# Side-chain changes in a nanobody against phosphopantetheine adenylyltransferase

The target was phosphopantetheine adenylyltransferase from Gammaproteobacteria.

Target sequence: MSTKAIYPGTFDPITNGHIDIVTRAASMFDKVVLAIAASPSKKPMFSLDERIALAEQATAHLVNVEVIGFQ

Starting nanobody, numbered sequentially along the chain: EVQLVESGGRLVRTGGSLRLSCAASGDISSIYYIGWFRQAPGKEREVVAEINTRSGRAWHADFVKGRFTISRDNAKNTVYLQMNSLKPEDTAVYYCAAITLEGLNLDYDHWGQGTQVTVSS

In silico complex, binder last:
Amino acid sequence: MSTKAIYPGTFDPITNGHIDIVTRAASMFDKVVLAIAASPSKKPMFSLDERIALAEQATAHLVNVEVIGFQ
Amino acid sequence: EVQLVESGGRLVRTGGSLRLSCAASGDISSIYYIGWFRQAPGKEREVVAEINTRSGRAWHADFVKGRFTISRDNAKNTVYLQMNSLKPEDTAVYYCAAITLEGLNLDYDHWGQGTQVTVSS
């Protein structure tokens, strides 16, 4: 069966360090999920939708990376 | 627990140089990334540079390209930010922060207290 990694975080916004981690994971697992937390208590700079869009743009070159949001 | 302490911030003249230090203590083996961030008055905090503490791979923001260099000294558990050709726009509180493997998340959850850098004309 395929292998999967899930990485939760606030990603406000995603940084080059985050992308490096995700890129390595994408070479090791069949699927990688970036799960972006709403994190209202951390008072993020960007809305959840903005953080998702930025992460999708930053990882668009990785075919097996999926970005999702959660509460 | 991981603790980070910045030092080295001070007043310098435009064109000057300064080296900041980020000393790590506690559960050092859990640290995966250290980043330098800065926040100027009235601005949002921004990433300046990041280093993978295990591989040594480093990234620098475009606005500091060629002027700032992040580096590490594993023997001292310390990460440095060498700042050259300083400009008044570099005036800010500088923070180091870490991503650890203690949890499953990739957040910078461990922050130092900050060190003030002031660049005068």

All structures and effects on binding were computed rather than measured, and they may be mistaken.

Design 1. With the starting nanobody as the baseline, the first changes were Y33R in CDR1 and Y108W in CDR3. Tyr33 lay against Gly17, Asp20 and Ile21 of a target helix and hydrogen-bonded to Asp20, while Tyr108 only grazed the target's Thr15 and His18. The design underperformed in silico and could not be placed reliably on the target. Arginine might have paired with Asp20, but its flexible chain was probably a poor substitute for a flat ring covering the helix.

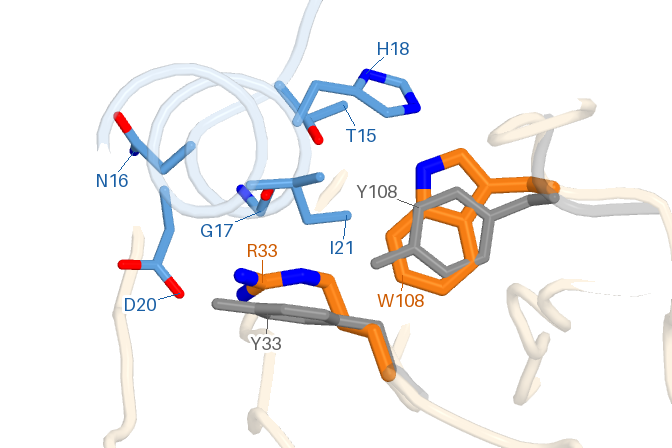
Y33R and Y108W overlaid on the baseline pose, with old side chains gray, new ones orange and target residues, including Gly17, His18, Asp20 and Ile21, blue. Dashes in these pictures mark polar contacts in a single prediction; the text counts only contacts that most of the models share.

Design 2. Here Y33R, at the same helix contact, came with D107L in CDR3. Asp107 sat against the target's Gly9 and Thr10, hydrogen-bonded to the backbone and side chain of Thr10, and formed a salt bridge with target Lys42. Predicted affinity was lower, and no dependable complex emerged. Leucine can supply none of those polar interactions, although their loss could not be separated from that of the tyrosine.

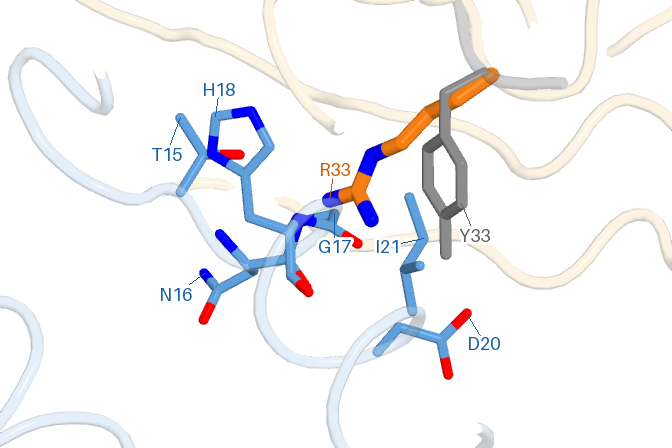
Y33R overlaid on the baseline pose, near target Gly17, Asp20 and Ile21.

Design 3. L106M and D107Y altered neighbours in CDR3. Leu106 nestled among the target's Tyr7, Phe11 and Ile21, its backbone hydrogen-bonding to Pro8 and His18, while Asp107 held target Thr10 and Lys42. The pair underperformed the baseline in silico, leaving the binding geometry uncertain. A bulky, neutral tyrosine may have fitted badly where a small carboxylate had been, and methionine may have added to the cost.

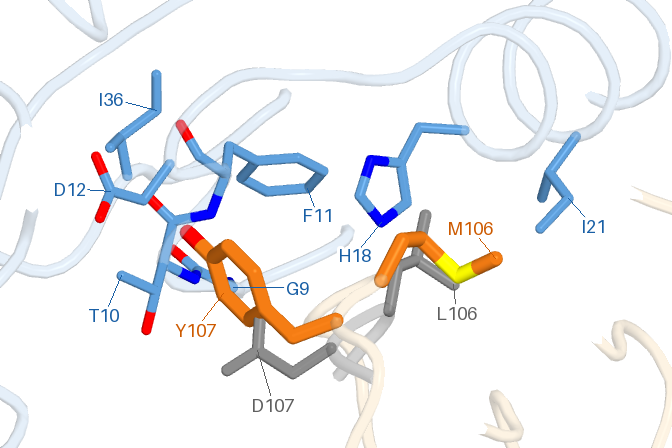
L106M and D107Y on the baseline pose, with target Thr10, Phe11, His18 and Ile21.

Design 4. Y33E replaced the binder's ring on the target helix, and T53I changed a CDR2 residue that had no lasting contact. The result was a lower predicted affinity, without a trustworthy model of the interface. Glutamate would have put a negative charge beside target Asp20 while uncovering Ile21, which made it the likelier cause.

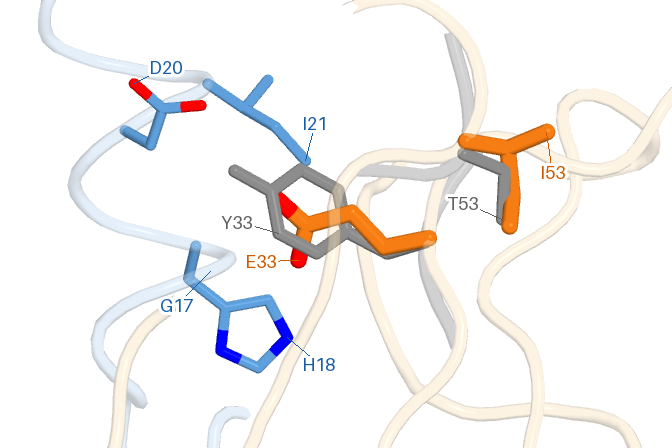
Y33E and T53I on the baseline pose, with target Gly17, Asp20 and Ile21.

Design 5. E50R in CDR2 was combined with D107S. Glu50 touched and hydrogen-bonded to target Thr15 and also bonded to the backbone of Asn16 and Gly17; Asp107 engaged the target's Thr10 loop and Lys42. In silico this design underperformed, and its orientation was unresolved. Backbone NH groups exposed at the start of a helix welcome a carboxylate, so arginine was plausibly mismatched there. Serine also removed the charge facing Lys42.

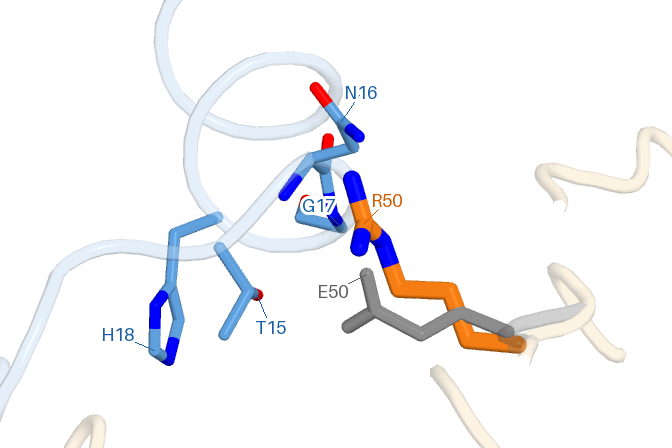
E50R superposed on the baseline pose, beside target Thr15, Asn16 and Gly17.

Design 6. Both E50T and N52Y fell in CDR2, where Glu50 capped the target helix and Asn52 just brushed target Asp20. Predicted affinity came out lower than the baseline's. The model was too uncertain to assign contacts, but threonine was probably too short to cap the helix, and it lacked the charge. The effect of the added tyrosine remained unknown.

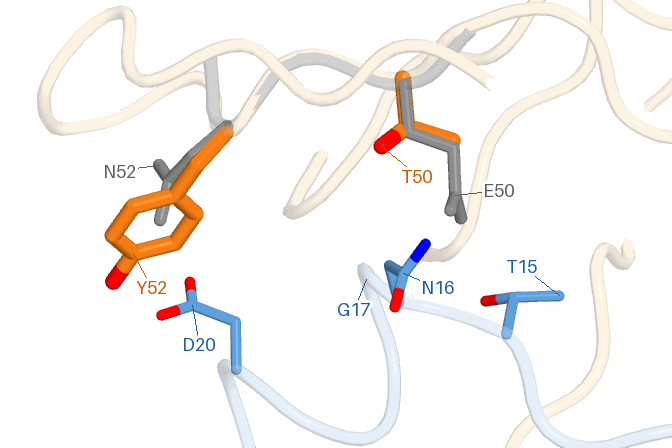
E50T and N52Y on the baseline pose, near target Thr15, Asn16, Gly17 and Asp20.

Design 7. Y32W enlarged a CDR1 ring that rested on target Ile21, and E50N put an amide in place of the binder's helix-capping carboxylate. Together they underperformed in silico, with no well-defined placement. Asparagine can hydrogen-bond, so polarity alone may have been insufficient at position 50, though crowding by the tryptophan was also possible.

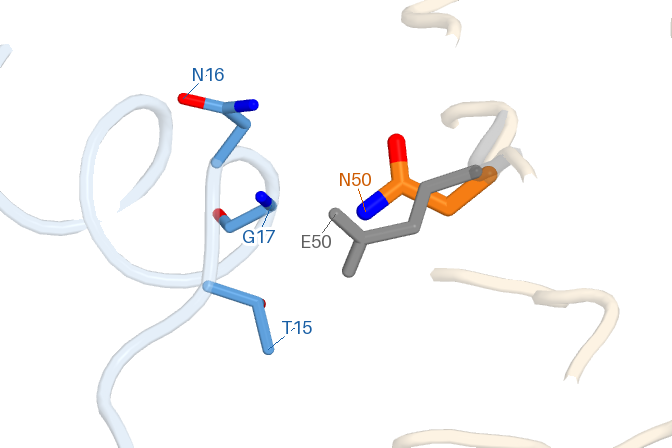
E50N overlaid on the baseline pose, with target Thr15, Asn16 and Gly17.

Design 8. I28T in CDR1 and S55D in CDR2 changed two residues that made no persistent contact with the target. Predicted affinity was far higher, and both changes entered the baseline. Thr28 still made no regular contact, but Asp55 formed a salt bridge with target Arg24, farther along the helix already in use. That added charge pair was the likely source of the gain, although neither change was tested alone.

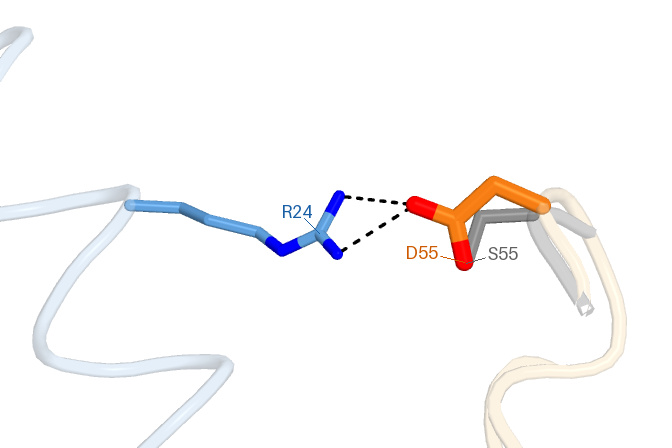
S55D shown with target Arg24.

Design 9. Y33Q and D107H were made on the new baseline, in which Tyr33 still covered the target helix and Asp107 still met target Gly9, Thr10 and Lys42. The design underperformed by a wide margin in silico and gave no reliable complex. Glutamine lacks the aromatic face and histidine the negative charge, so two separate patches may have been weakened at once.

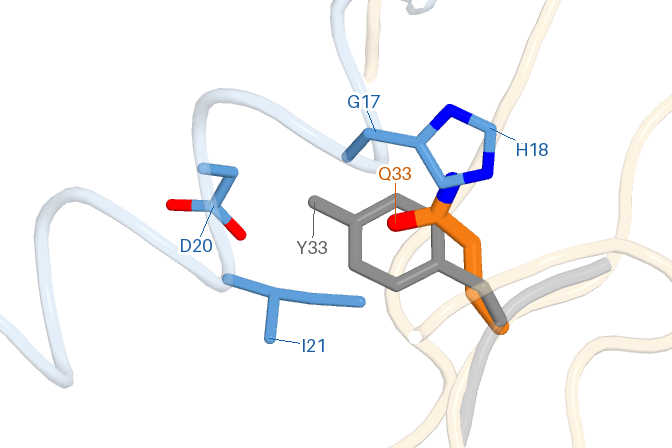
Y33Q on the baseline pose, near target Gly17, Asp20 and Ile21.

Design 10. Y33R was paired with Y108N, replacing the ring over target Gly17, Asp20 and Ile21 and the one that skimmed Thr15 and His18. Predicted affinity was much lower, and the interface could not be modelled with confidence. Arginine at binder position 33 had now fared poorly with three different partners, which pointed to the shared change without isolating it.

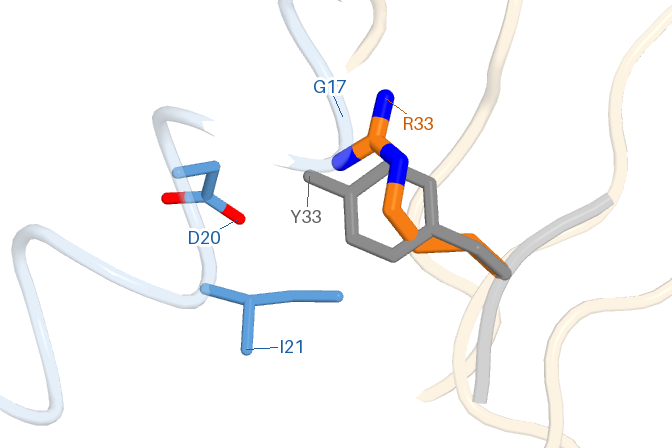
Y33R superposed on the baseline pose, with target Gly17, Asp20 and Ile21.

Design 11. D55I and R57E rearranged the charges of CDR2. Asp55 had paired with target Arg24, while Arg57 paired with target Asp20 but also lay near the positive charge of Arg24. This combination underperformed in silico. Ile55 scarcely reached Arg24, and Glu57 took over that salt bridge at the price of sitting near Asp20. The loop now complemented just one of the two target charges, which probably explained the loss.

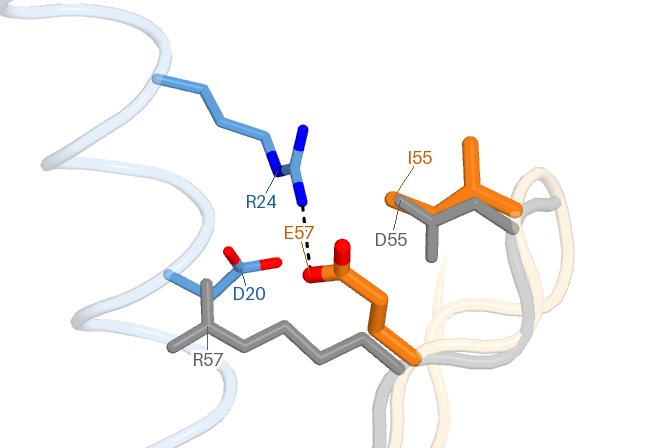
D55I and R57E with target Asp20 and Arg24.

Design 12. The next changes were N105L and L106I in CDR3. Asn105 leaned on target Pro8, and Leu106 contacted target Tyr7, Phe11 and Ile21 while its backbone bonded to Pro8 and His18. A far lower predicted affinity followed. Leu105 touched Pro8 and Gly9, and Ile106 kept the hydrophobic contacts and the His18 bond, but the main-chain hydrogen bond to Pro8 was gone. Isoleucine branches next to the backbone and may have distorted that pairing.

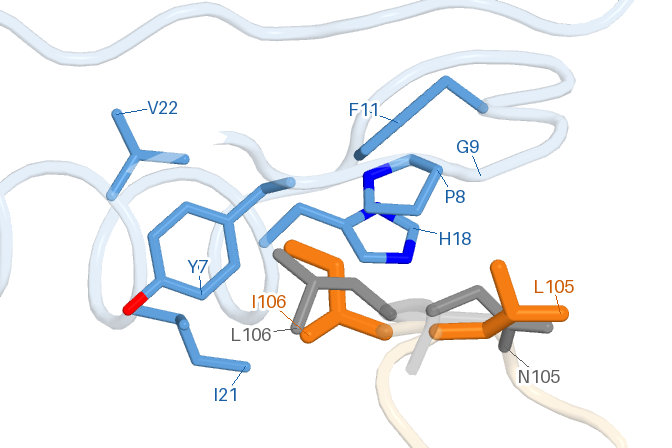
N105L and L106I among target Tyr7, Pro8, Gly9, Phe11, His18 and Ile21.

Design 13. D55S restored the original serine in place of the partner of target Arg24, and R57K exchanged the basic residue paired with target Asp20. The design underperformed the baseline heavily in silico. Lys57 lay against Asp20 and preserved that salt bridge, whereas Ser55 found no stable partner. This strengthened the inference that the bridge to Arg24 had driven the gain in design 8.

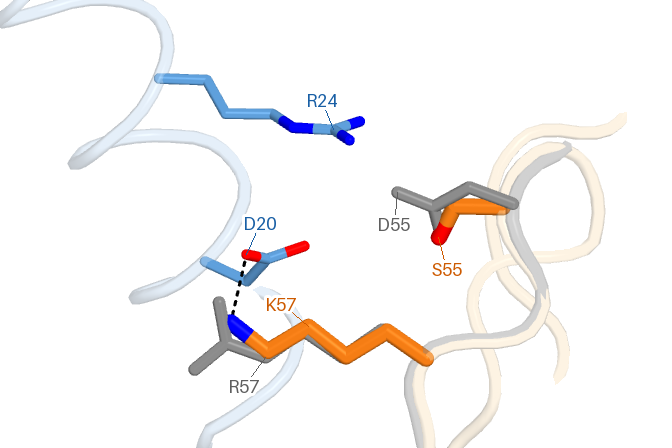
D55S and R57K beside target Asp20 and Arg24.

Design 14. E50T returned, this time with Y108H. Glu50 had bonded to target Thr15, Asn16 and Gly17, and Tyr108 had made glancing contact with target Thr15 and His18. Predicted affinity was much lower, with no convincing arrangement of the two proteins. As in design 6, loss of the helix cap was a reasonable explanation, though a contribution from histidine could not be excluded.

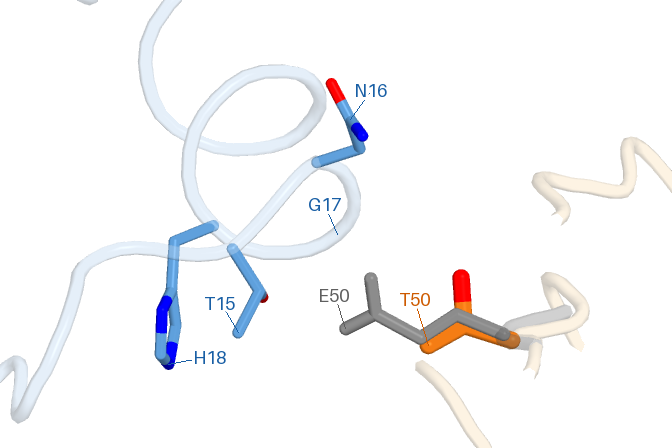
E50T on the baseline pose, near target Thr15, Asn16, Gly17 and His18.

Design 15. Y33N shrank the binder residue covering target Gly17, Asp20 and Ile21, and L106F enlarged the one among Tyr7, Phe11 and Ile21. In silico the design underperformed. Asn33 hardly touched Gly17 and Ile21 and made no bond to Asp20. Phe106 kept both backbone hydrogen bonds but lay against Tyr7 and Pro8, no longer contacting Phe11 or Ile21. The binder's Val47 and Trp59 picked up target Thr15 and Gly17, respectively, which apparently did not offset the thinner packing around Ile21.

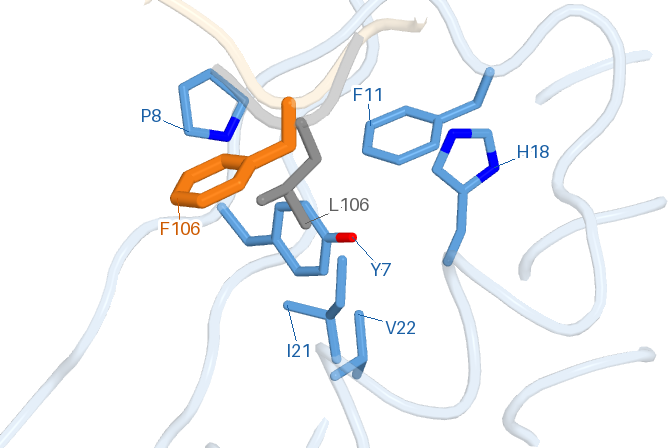
L106F with target Tyr7, Pro8, Phe11, His18 and Ile21.

Design 16. R57K was combined with N105F. Arg57 had bridged to target Asp20 close to Arg24, and Asn105 had touched only target Pro8. This design outperformed the baseline in silico, and both changes were carried forward. Lys57 kept the salt bridge without the close approach to Arg24, and Phe105 spread across Pro8, Gly9, Ala37 and Phe70 on the target's strands. The binder's Arg45, Val47 and Ile99 gained contacts with target Met45, Thr15 and Ile21, respectively, while Leu106 lost its packing against target Phe11 and Ile21 and its bond to His18. Covering the nonpolar strand surface probably helped, but reduced repulsion at position 57 may have contributed too.

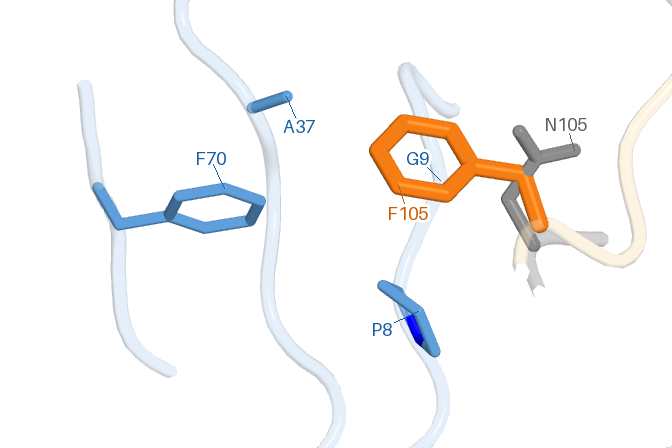
N105F with target Pro8, Gly9, Ala37 and Phe70.

Design 17. W59K in CDR2 accompanied L106M. Trp59 rested on target Asn16, while Leu106 now lay against target Tyr7 and bonded through its backbone to Tyr7 and Pro8. Predicted affinity was far lower, and no new contacts could be assigned reliably. Two flexible side chains may have packed less well than the indole and the branched leucine, but their separate effects were unclear.

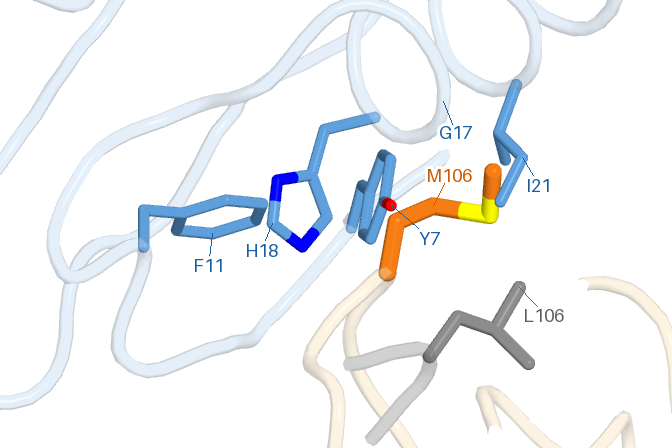
L106M overlaid on the baseline pose, near target Tyr7, Phe11, His18 and Ile21.

The best design overall was design 16, which carried I28T, S55D, R57K and N105F. Its predicted affinity was far higher than that of the starting nanobody, and its interface was modelled with confidence.

Final sequence: EVQLVESGGRLVRTGGSLRLSCAASGDTSSIYYIGWFRQAPGKEREVVAEINTRDGKAWHADFVKGRFTISRDNAKNTVYLQMNSLKPEDTAVYYCAAITLEGLFLDYDHWGQGTQVTVSS

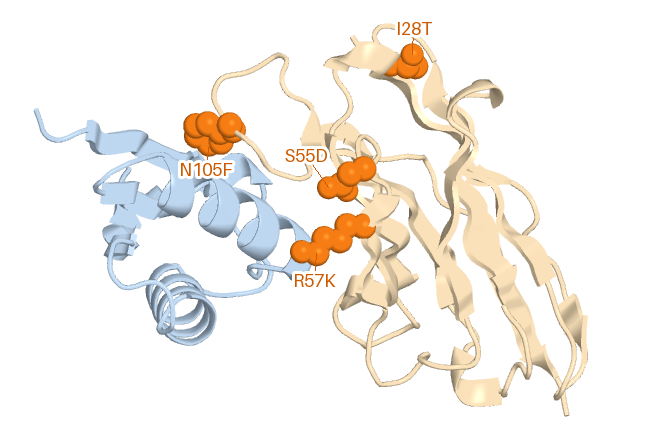
The whole final complex, with the target pale blue, the binder pale orange and the side chains that differ from the start as orange spheres.

Along the target helix, the predictions favored a binder that matched the chemistry turn by turn. Glu50 capped its start at target Thr15 to Gly17, with Trp59 alongside on Asn16. Tyr33 offered a ring and a hydrogen bond around target Asp20 and Ile21, supported by the binder's Tyr32 and Ile99. An acid at binder position 55 met target Arg24, and a base at 57 met Asp20.

In CDR3, the predictions favored phenylalanine at 105 over the target's nonpolar strand surface, and leucine at 106 with its backbone paired to target Pro8. Asp107 was retained as a small, charged hydrogen-bond acceptor, ending up bonded to target His18 and the backbone of Thr10 and Phe11, while Asp109 paired with target Lys42.

The predictions argued against leaving target Arg24 unpaired, placing an acid next to target Asp20, or replacing the binder's Tyr33, Glu50, Leu106 or Asp107. Every design that changed one of those four had lower predicted affinity, although each carried a second change. Both gains came in designs that kept this core and added contacts from positions that had been doing little.